# Antibody Fv variants against a DUF424 protein

The binder covered a surface of strands, neighbouring helices and loops, and the C-terminal tail of a DUF424 domain-containing protein from unclassified Candidatus Bathyarchaeota. All structures and binding effects here were predicted by a model, and none is an experimental finding.

Target sequence: MSIKYSGTQAIVAICDEELLGKTLRDGRIVFHISEEFYGGQLMDVDTALEIAAQYSVVNMVGERVVSRAIELGMVHKAAVIRISGVPHAMILKTWL

Starting heavy and light variable domains: VH: QVQLVQSGAEVKKPGASVKVSCKASGYTFTDYDINWMRQAPGQGLEWMGWILTKNGKPTYADKFQGRVTFTLDTSISTAYMELSRLRSDDTAVYYCARSGYNRDKEDEAKWGQGTLVTVSS VL: DVVMTQSPLSLPVTLGQPASISCRSSQSLYLFQDIYALHWYLQKPGQSPQLLIYLASKRAWGVPDRFSGSGSGTDFTLKISRVEAEDVGVYYCMQSLNPPPTFGQGTKLEIK

Predicted starting complex, target first:
């Protein structure tokens, strides 16, 4: 889990541990699971999601974190994108 | 259906205070935060701040810090904005809005109908 | 504060014709990947603002596909492919990257 900033906006990035640094390819889609963006503190999924629930921008990659987020009602399954079978989801709190 | 209904228009004198209510219905009030904006006649929108509905913690825009107070009554799903030491340039329509999420249709942001506050000298 | 500048401020359009509104920010609104913290609202006469486009290019629920958003960095555009009578009102861009959230001054769209 990591917390990054663009300007003053916090962005939470979570990926399953085994995916860090990998590149996913699915046809024309190329998605790199960057250590700079997703790298950070290792923690269990429930702890990571509890922290993430306090933020308005959350980016998640991996079966464990995305499945648990769906179970907790943080992400609707229809909003999940799969790249080479790996689920990706974002929580984007619409400001207004 | 999600609805935010605000209290009626008010006329105030300079130096007075005004308290605008925002009653929410059609959803779980503590699942979404409440923002406050205003719009002076013929002008654009200005963000005043927000309040977290789970714990009642407000955040005020610097311009309004010290004059505005946001409160909640969660038992009636209602948010309040009180603006003190009113000036003529506080004449505006005041809006509450529930924040939205990108999860589904029911999570989209929703605005109240607005409350005109007129401060006459 | 991030300054949001819209152009034009007044936009008379013939029914059925396209319309385009520009928004420029005083700082980059880049969030991550290809996502920008720039949103578009329509305030119809006598109504509260309603969200049209979020994150520069994503349509809000129920917004017709004749509305589209594009742009990056500091320069963003809202387009209406065919203007209808119900599109009359004031259009605002808003940034949510750096508190406080700030709005453009508005673009009034009228049918001529």
């Amino acid at each position: 889990m990591s917390i990054k900033y663009s300007g003053t906006q916090a962005i939470v990035a979570i990926c399953d541990e085994e995916l860090l640094g990998k590149t996913l390819r699915d046809g024309r889609i190329v998605f790199h699971i960057s250590e700079e963006f997703y790298g950070g503190q290792l923690m269990d999924v429930d702890t990571a999601l509890e922290i993430a629930a306090q933020y308005s921008v959350v980016n998640m990659v991996g079966e464990r974190v995305v499945s648990r987020a769906i179970e907790l009602g943080m992400v609707h399954k229809a909003a999940v994108i799969r790249i080479s079978g790996v689920p990706h989801a974002m929580i984007l709190k619409t400001w207004l | 259906q999600v609805q935010l209904v605000q209290s009626g228009a008010e006329v105030k004198k300079p130096g007075a205070s005004v308290k605008v209510s925002c009653k929410a219905s059609g959803y779980t009030f503590t699942d979404y935060d409440i923002n406050w904006m205003r719009q002076a006649p013929g002008q654009g929108l200005e963000w005043m701040g927000w309040i977290l509905t789970k714990n009642g913690k407000p955040t005020y825009a610097d311009k309004f810090q010290g004059r505005v107070t946001f409160t909640l009554d969660t038992s009636i799903s209602t948010a309040y904005m009180e603006l003190s030491r009113l000036r003529s340039d506080d004449t505006a329509v005041y809006y509450c809005a529930r924040s939205g999420y990108n999860r589904d249709k029911e999570d989209e942001a929703k605005w109240g109908q607005g409350t005109l506050v007129t401060v006459s000298s | 504060d991030v300054v949001m500048t819209q152009s034009p401020l007044s936009l008379p359009v013939t029914l059925g014709q396209p319309a385009s509104i520009s928004c420029r920010s005083s700082q980059s609104l880049y969030l991550f990947q290809d996502i920008y913290a720039l949103h578009w609202y329509l305030q119809k006469p006598g109504q509260s603002p309603q969200l049209l486009i979020y994150l520069a290019s994503k349509r809000a629920w129920g917004v017709p596909d004749r509305f589209s958003g594009s742009g990056s960095g500091t320069d963003f555009t809202l387009k209406i492919s065919r203007v209808e009578a119900e599109d009359v009102g004031v259009y605002y861009c808003m940034q949510s990257l750096n508190p406080p959230p700030t709005f453009g001054q508005g673009t009034k769209l009228e049918i001529k």

Numbering is sequential along each chain. Binder residues are labelled heavy or light, and all others belong to the target. Each variant was made from, and compared with, the baseline, meaning the best design up to that point.

## Light proline 101 to tyrosine

Light proline 101, in CDR-L3, had no consistent target contact and was changed to tyrosine. Under this substitution, the predicted interface became far stronger, and the variant became the baseline.

The tyrosine only grazed Gln9 and Leu96, but heavy Tyr101 and light His39 gained hydrogen bonds to the backbones of Met74 and Thr94, respectively. The benefit may therefore have come indirectly, from a better seating of both chains.

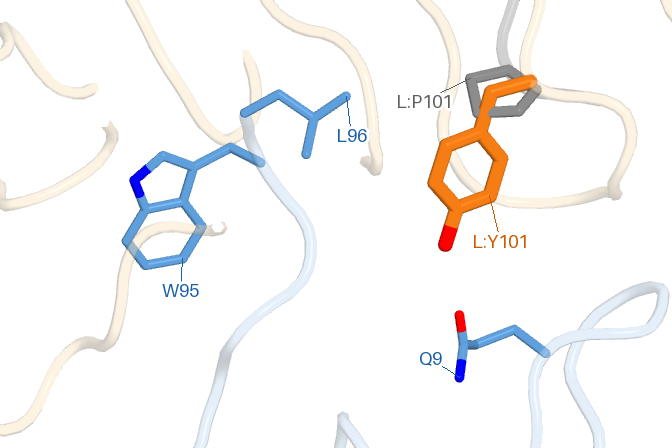
Light proline 101 (gray) to tyrosine (orange), with target Gln9, Trp95 and Leu96 (blue). These views use one predicted model apiece and draw its polar contacts as dashes; the text follows the consensus of the predictions, so the two can differ.

## Heavy asparagine 35 to leucine and asparagine 102 to aspartate

Leucine replaced heavy Asn35, which lay against Leu96. Aspartate replaced heavy Asn102, which touched Ile91 and hydrogen-bonded to the backbone of Met90 and Leu92. With both, the binder was predicted to grip the target worse.

The leucine reached Trp95 and Leu96, but the aspartate lost both side-chain hydrogen bonds, plausibly because a carboxylate cannot donate to backbone carbonyls.

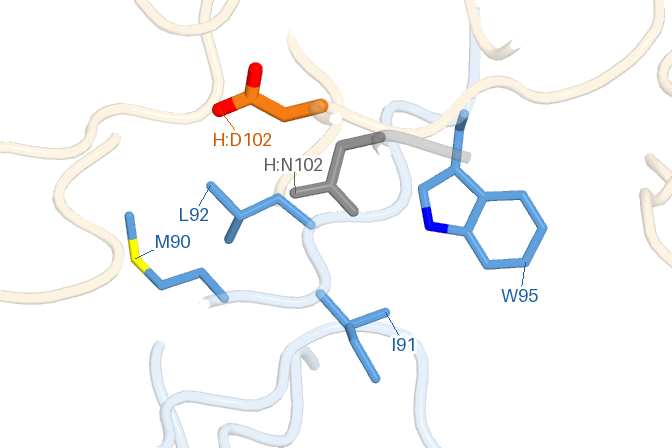
Heavy asparagine 102 to aspartate, with target Met90, Ile91 and Leu92.

## Heavy glycine 100 and asparagine 102 to leucine

Two CDR-H3 residues became leucine: heavy Gly100, whose backbone paired with Trp95, and heavy Asn102, bonded to Met90 and Leu92. The variant bound less strongly than the baseline in the model.

Both leucines met Trp95, but that nonpolar contact apparently did not repay the loss of the asparagine's side-chain bonds and of heavy Tyr101's bond to Met74.

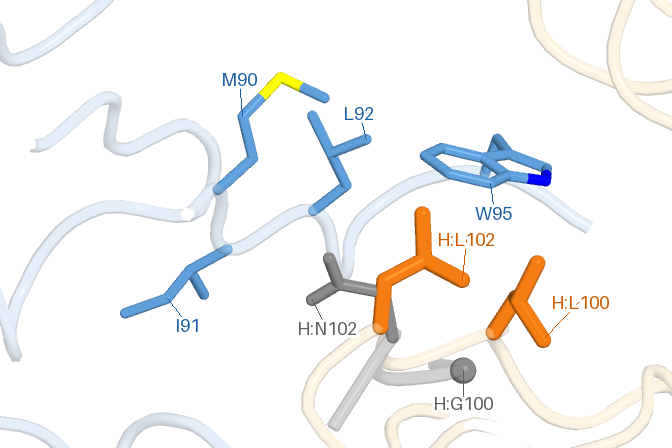
Heavy glycine 100 and asparagine 102 to leucine, with target Met90, Leu92 and Trp95.

## Heavy asparagine 102 to methionine, light glutamine 33 to phenylalanine and light methionine 94 to tryptophan

Before these substitutions, heavy Asn102 held the Met90–Leu92 strand, light Gln33 brushed Phe31 and Asn59, and light Met94 touched Leu96. Under the three changes, the computed interface became weaker.

Light Phe33 joined Phe31, Phe37 and Tyr38, and light Trp94 reached Trp95. However, heavy Met102 made no hydrogen bonds to the strand, and light His39 let go of the tail. These losses may have outweighed the aromatic contacts.

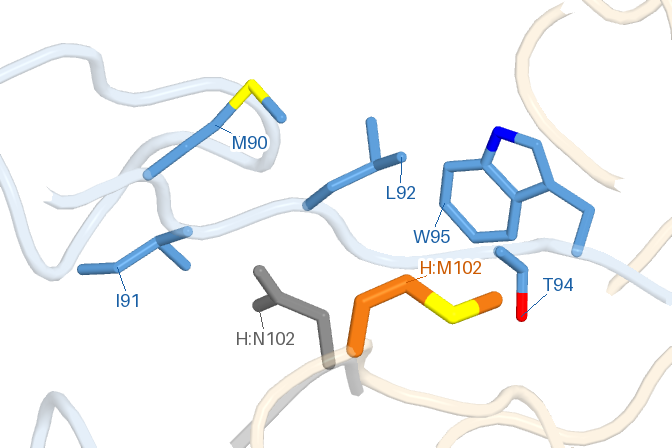
Heavy asparagine 102 to methionine, beside target Met90, Ile91 and Leu92.

## Heavy glycine 100 and tyrosine 101 to aspartate, light isoleucine 35 to methionine

Aspartates replaced heavy Gly100, paired with Trp95, and heavy Tyr101, which bonded to Met74 and rested on Ile91 and Lys93. Methionine replaced light Ile35, against Met90. With these, the binder's modelled grip was worse.

Heavy Asp100 and light Met35 kept their partners, whereas heavy Asp101 only skimmed the target. Removing the ring was a likely cause, though it was not isolated here.

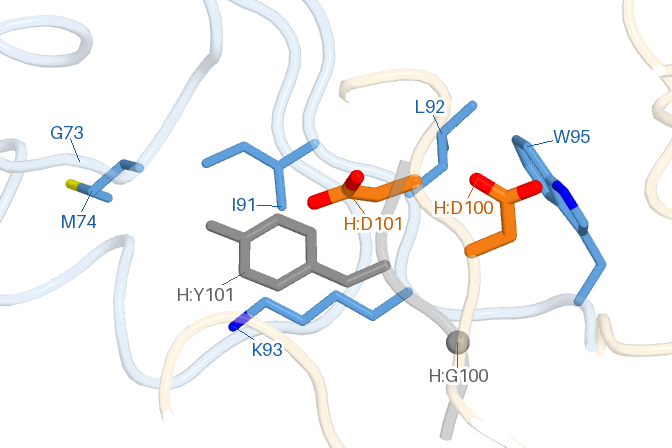
Heavy glycine 100 and tyrosine 101 to aspartate, with target Met74, Ile91, Lys93 and Trp95.

## Heavy asparagine 102 to serine and alanine 109 to proline

Serine replaced the strand-binding heavy Asn102, and proline replaced heavy Ala109, which touched Trp95 and Leu96. The variant was predicted to bind less strongly than the baseline.

The serine's hydroxyl preserved the strand bonds, and the proline kept both tail contacts. Nearby, heavy Trp111 lost Leu96 and light His39 lost its Thr94 bond, suggesting a disturbed fit around the tail, perhaps from proline's rigid backbone.

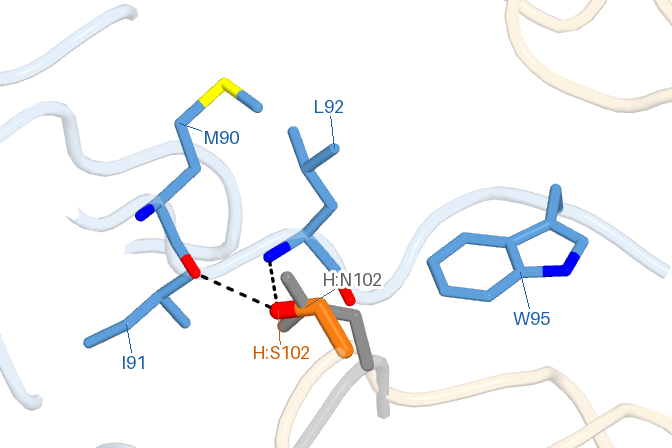
Heavy asparagine 102 to serine, with target Met90, Ile91 and Leu92.

## Light leucine 97 to phenylalanine, asparagine 98 to threonine and tyrosine 101 to glutamate

These substitutions all fell in CDR-L3, where light Leu97 touched Ser6 and Gln9, light Asn98 hydrogen-bonded to Thr8, and light Tyr101 grazed Gln9 and Leu96. Under them, the predicted interface became far weaker.

The binder could not be placed reliably, so no contacts were available to explain the drop or attribute it to one substitution.

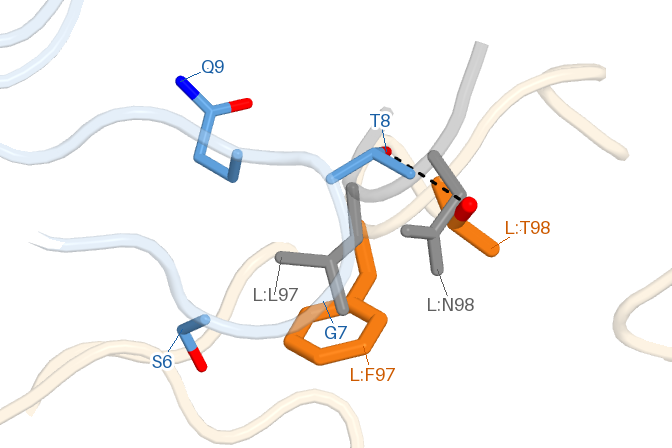
Light leucine 97 to phenylalanine and asparagine 98 to threonine, with target Ser6 through Gln9.

## Heavy aspartate 33 to histidine and glycine 100 to leucine

Histidine replaced heavy Asp33, just within reach of Ser56, and leucine replaced heavy Gly100, paired with Trp95. With both, the binder was expected to grip worse.

The histidine met Lys93, but the backbone bond to Trp95 disappeared, and heavy Ala109 and heavy Trp111 lost Leu96. Crowding was possible, although the same leucine had kept that bond in an earlier combination.

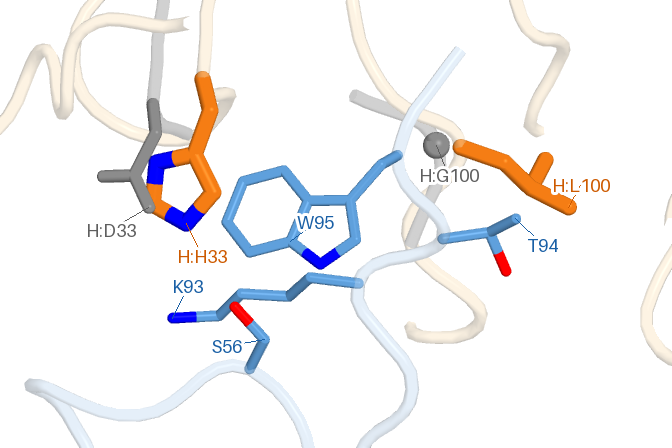
Heavy aspartate 33 to histidine and glycine 100 to leucine, with target Ser56, Lys93 and Trp95.

## Heavy tyrosine 101 to proline

Heavy Tyr101, spanning Met74, Ile91 and Lys93, was the only residue changed. The proline variant's computed binding was weaker than the baseline's.

Proline made only glancing contacts, and neighbouring heavy Asn102 lost its hold on Leu92. The substitution probably both removed a useful ring and distorted the loop.

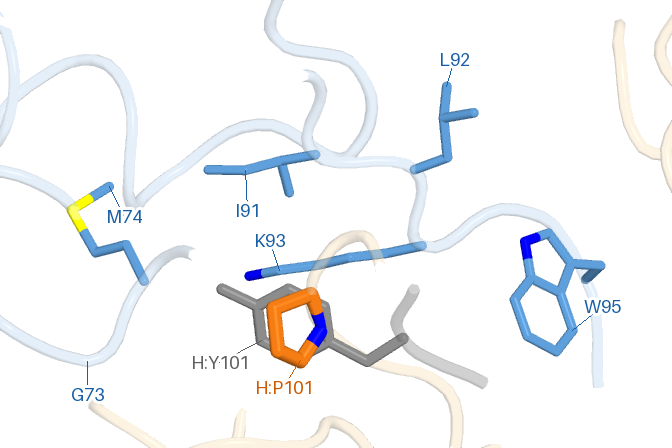
Heavy tyrosine 101 to proline, with target Met74, Ile91, Leu92 and Lys93.

## Heavy asparagine 102 to serine, light leucine 55 to isoleucine and light proline 99 to valine

Of the residues replaced, heavy Asn102 bonded to Met90 and Leu92, light Leu55 touched Trp95, and light Pro99 scarcely reached Thr8. Under these substitutions, the modelled interface became stronger, and all three entered the baseline.

Serine kept the strand bonds, isoleucine added Leu92, and valine's backbone hydrogen-bonded to Thr8, plausibly through the amide hydrogen that proline lacks. Light Ser96 also gained a bond to Gln9. The serine had already appeared in a poorer variant, which hinted at a light-chain contribution without proving it.

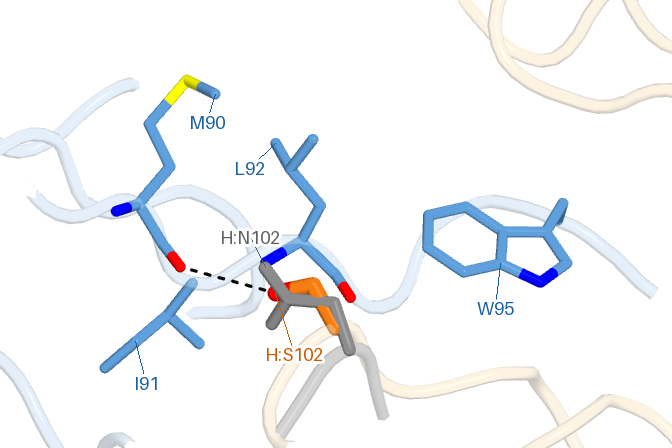
Heavy asparagine 102 to serine, beside target Met90, Leu92 and Trp95.

## Heavy asparagine 35 to methionine, light phenylalanine 32 to leucine and light glutamine 33 to phenylalanine

Before substitution, heavy Asn35 touched Leu96, and light Phe32 covered a largely hydrophobic patch including Ile11, Phe37 and Met90. Light Gln33 hydrogen-bonded to Tyr38 and Asn59. With all three replaced, the predicted grip was worse.

Methionine retained Leu96, but the smaller leucine no longer reached Val57, Asn59 or Leu92, and phenylalanine could not make glutamine's bonds. Heavy Ser102 also lost its strand bonds. Any of these losses could have contributed.

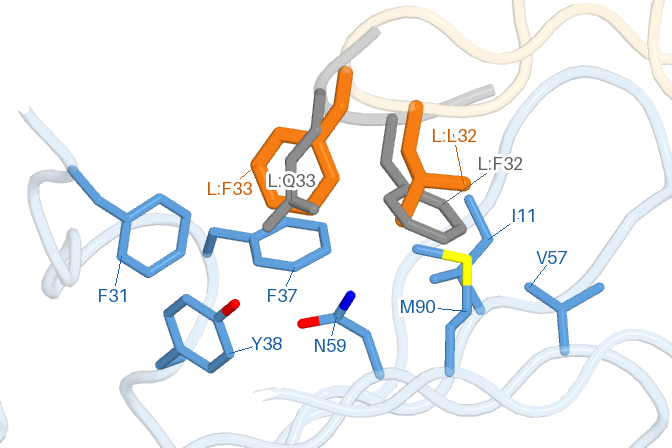
Light phenylalanine 32 to leucine and glutamine 33 to phenylalanine, with target Ile11, Phe37, Tyr38 and Asn59.

## Heavy aspartate 104 to serine and light tyrosine 30 to phenylalanine

Serine replaced heavy Asp104, which brushed His76, and phenylalanine replaced light Tyr30, whose backbone bonded to Ser6. The variant was computed to bind less strongly than the baseline.

The Ser6 bond survived, and the serine had no lasting contact. Heavy Ala109 lost Trp95 and light Leu97 lost a backbone bond to Gln9, but the contacts at the substituted sites offered no clear explanation.

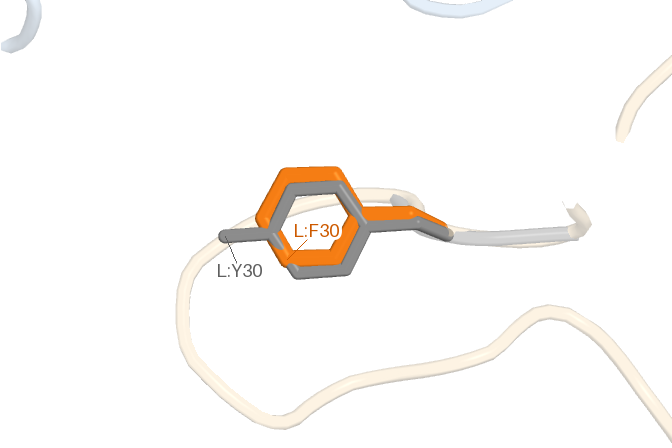
Light tyrosine 30 to phenylalanine, with no target residue near enough to draw.

## Heavy tyrosine 101 to leucine

Leucine replaced heavy Tyr101, still bonded to Met74 and lying against Ile91 and Lys93. Under this substitution, the predicted interface weakened.

Leucine kept only Lys93. Together with the aspartate and proline variants, this suggested that the site favored tyrosine's combination of reach, flat surface and hydroxyl.

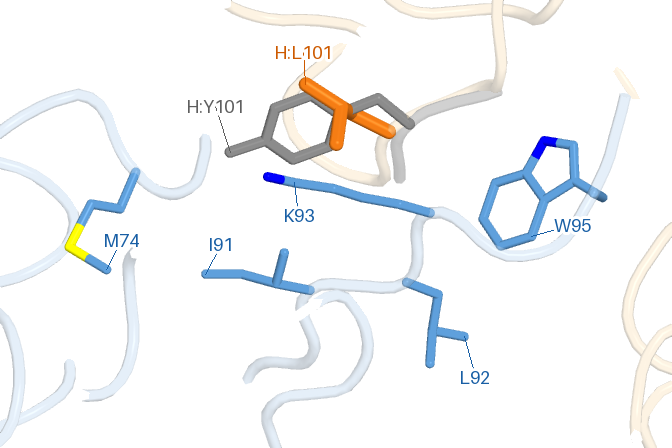
Heavy tyrosine 101 to leucine, with target Met74, Ile91 and Lys93.

## Heavy asparagine 35 to leucine

Heavy Asn35, in CDR-H1 against the terminal Leu96, was changed to leucine on its own. With it, the binder gripped the target far worse in the model.

Leucine touched Trp95 instead, while CDR-H3 lost hydrogen bonds to Met74 and Leu92. A bulkier, nonpolar side chain may have displaced the tail, consistent with the earlier variants carrying leucine or methionine here.

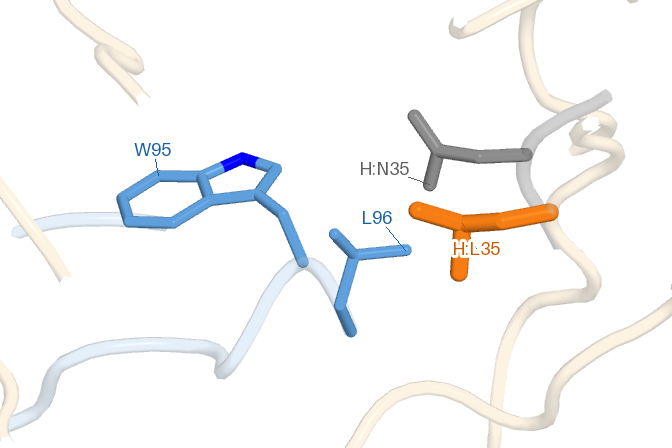
Heavy asparagine 35 to leucine, with target Trp95 and Leu96.

## Heavy arginine 103 to isoleucine and light alanine 37 to leucine

Isoleucine replaced heavy Arg103, which touched Met74 and Val75 and paired with the His76 backbone. Leucine replaced light Ala37, which had no regular target partner. The variant was predicted to bind far more strongly than the baseline, and both substitutions were kept.

Isoleucine settled against Met90, and leucine reached Thr94. Heavy Ser102 released Leu92, while heavy Asp31 and heavy Asp33 gained bonds to Lys93 and Ser56, respectively. Closer packing with a rearranged CDR-H3 was a likely reason, though neither substitution was tested alone.

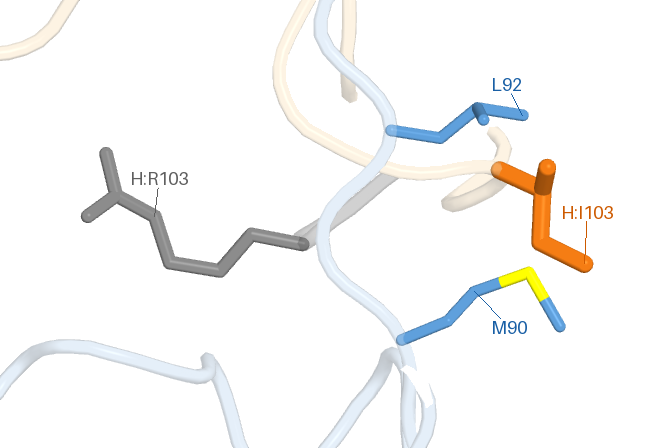
Heavy arginine 103 to isoleucine, with the old binder overlaid on the new pose beside target Met90 and Leu92.

## Light tyrosine 54 to valine

Valine replaced light Tyr54, a framework residue against Trp95. Under this substitution, the computed interface became weaker.

Valine still touched Trp95, but heavy Ser102 lost a backbone bond to it, and the new Lys93 and Ser56 bonds disappeared. The larger ring may have helped position the tail.

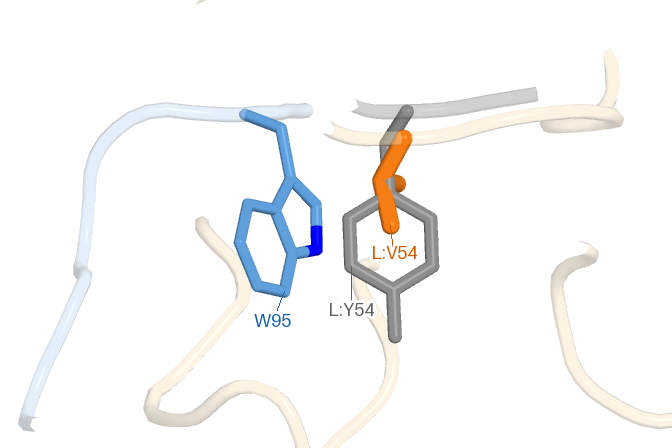
Light tyrosine 54 to valine, with target Trp95.

## The best design and what the target favored

The best design carried heavy asparagine 102 to serine and arginine 103 to isoleucine, plus light alanine 37 to leucine, leucine 55 to isoleucine, proline 99 to valine and proline 101 to tyrosine. Its predicted binding was far better than the start's, with a confidently modelled interface.

Final sequences: VH: QVQLVQSGAEVKKPGASVKVSCKASGYTFTDYDINWMRQAPGQGLEWMGWILTKNGKPTYADKFQGRVTFTLDTSISTAYMELSRLRSDDTAVYYCARSGYSIDKEDEAKWGQGTLVTVSS VL: DVVMTQSPLSLPVTLGQPASISCRSSQSLYLFQDIYLLHWYLQKPGQSPQLLIYIASKRAWGVPDRFSGSGSGTDFTLKISRVEAEDVGVYYCMQSLNVPYTFGQGTKLEIK

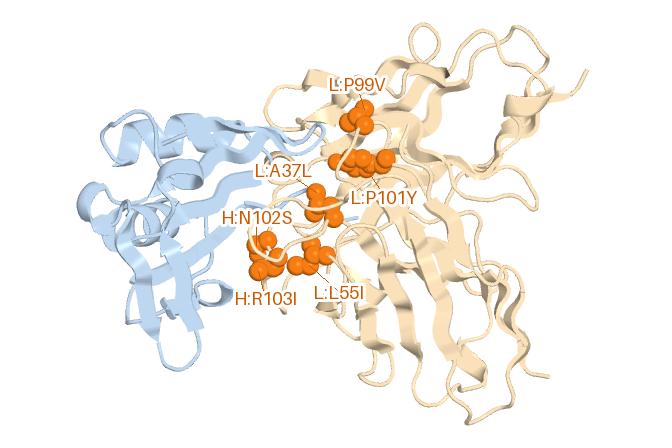
The whole final complex, with the target pale blue, the binder pale orange and side chains changed from the start as orange spheres.

The predictions favored enclosing the target's Trp95 and Leu96 between both chains, with a small polar asparagine at heavy 35 and an aromatic ring at light 54. Along the preceding strand, they favored tyrosine at heavy 101 and a small hydrogen-bond donor at heavy 102. Aliphatic side chains at heavy 103 and light 37 helped as a pair.

On the light side, the favored arrangement placed phenylalanine at light 32 over the hydrophobic patch and a polar glutamine at light 33 beside Tyr38 and Asn59. CDR-L3 held Thr8 and Gln9 through backbone bonds and tyrosine at light 101.

The predictions disfavored leucine at heavy 35 and removing the rings at heavy 101 or light 54. On the less certain evidence of combined substitutions, they also disfavored enlarging heavy Gly100, putting proline at heavy 109, and placing acidic or hydrophobic side chains at heavy 102.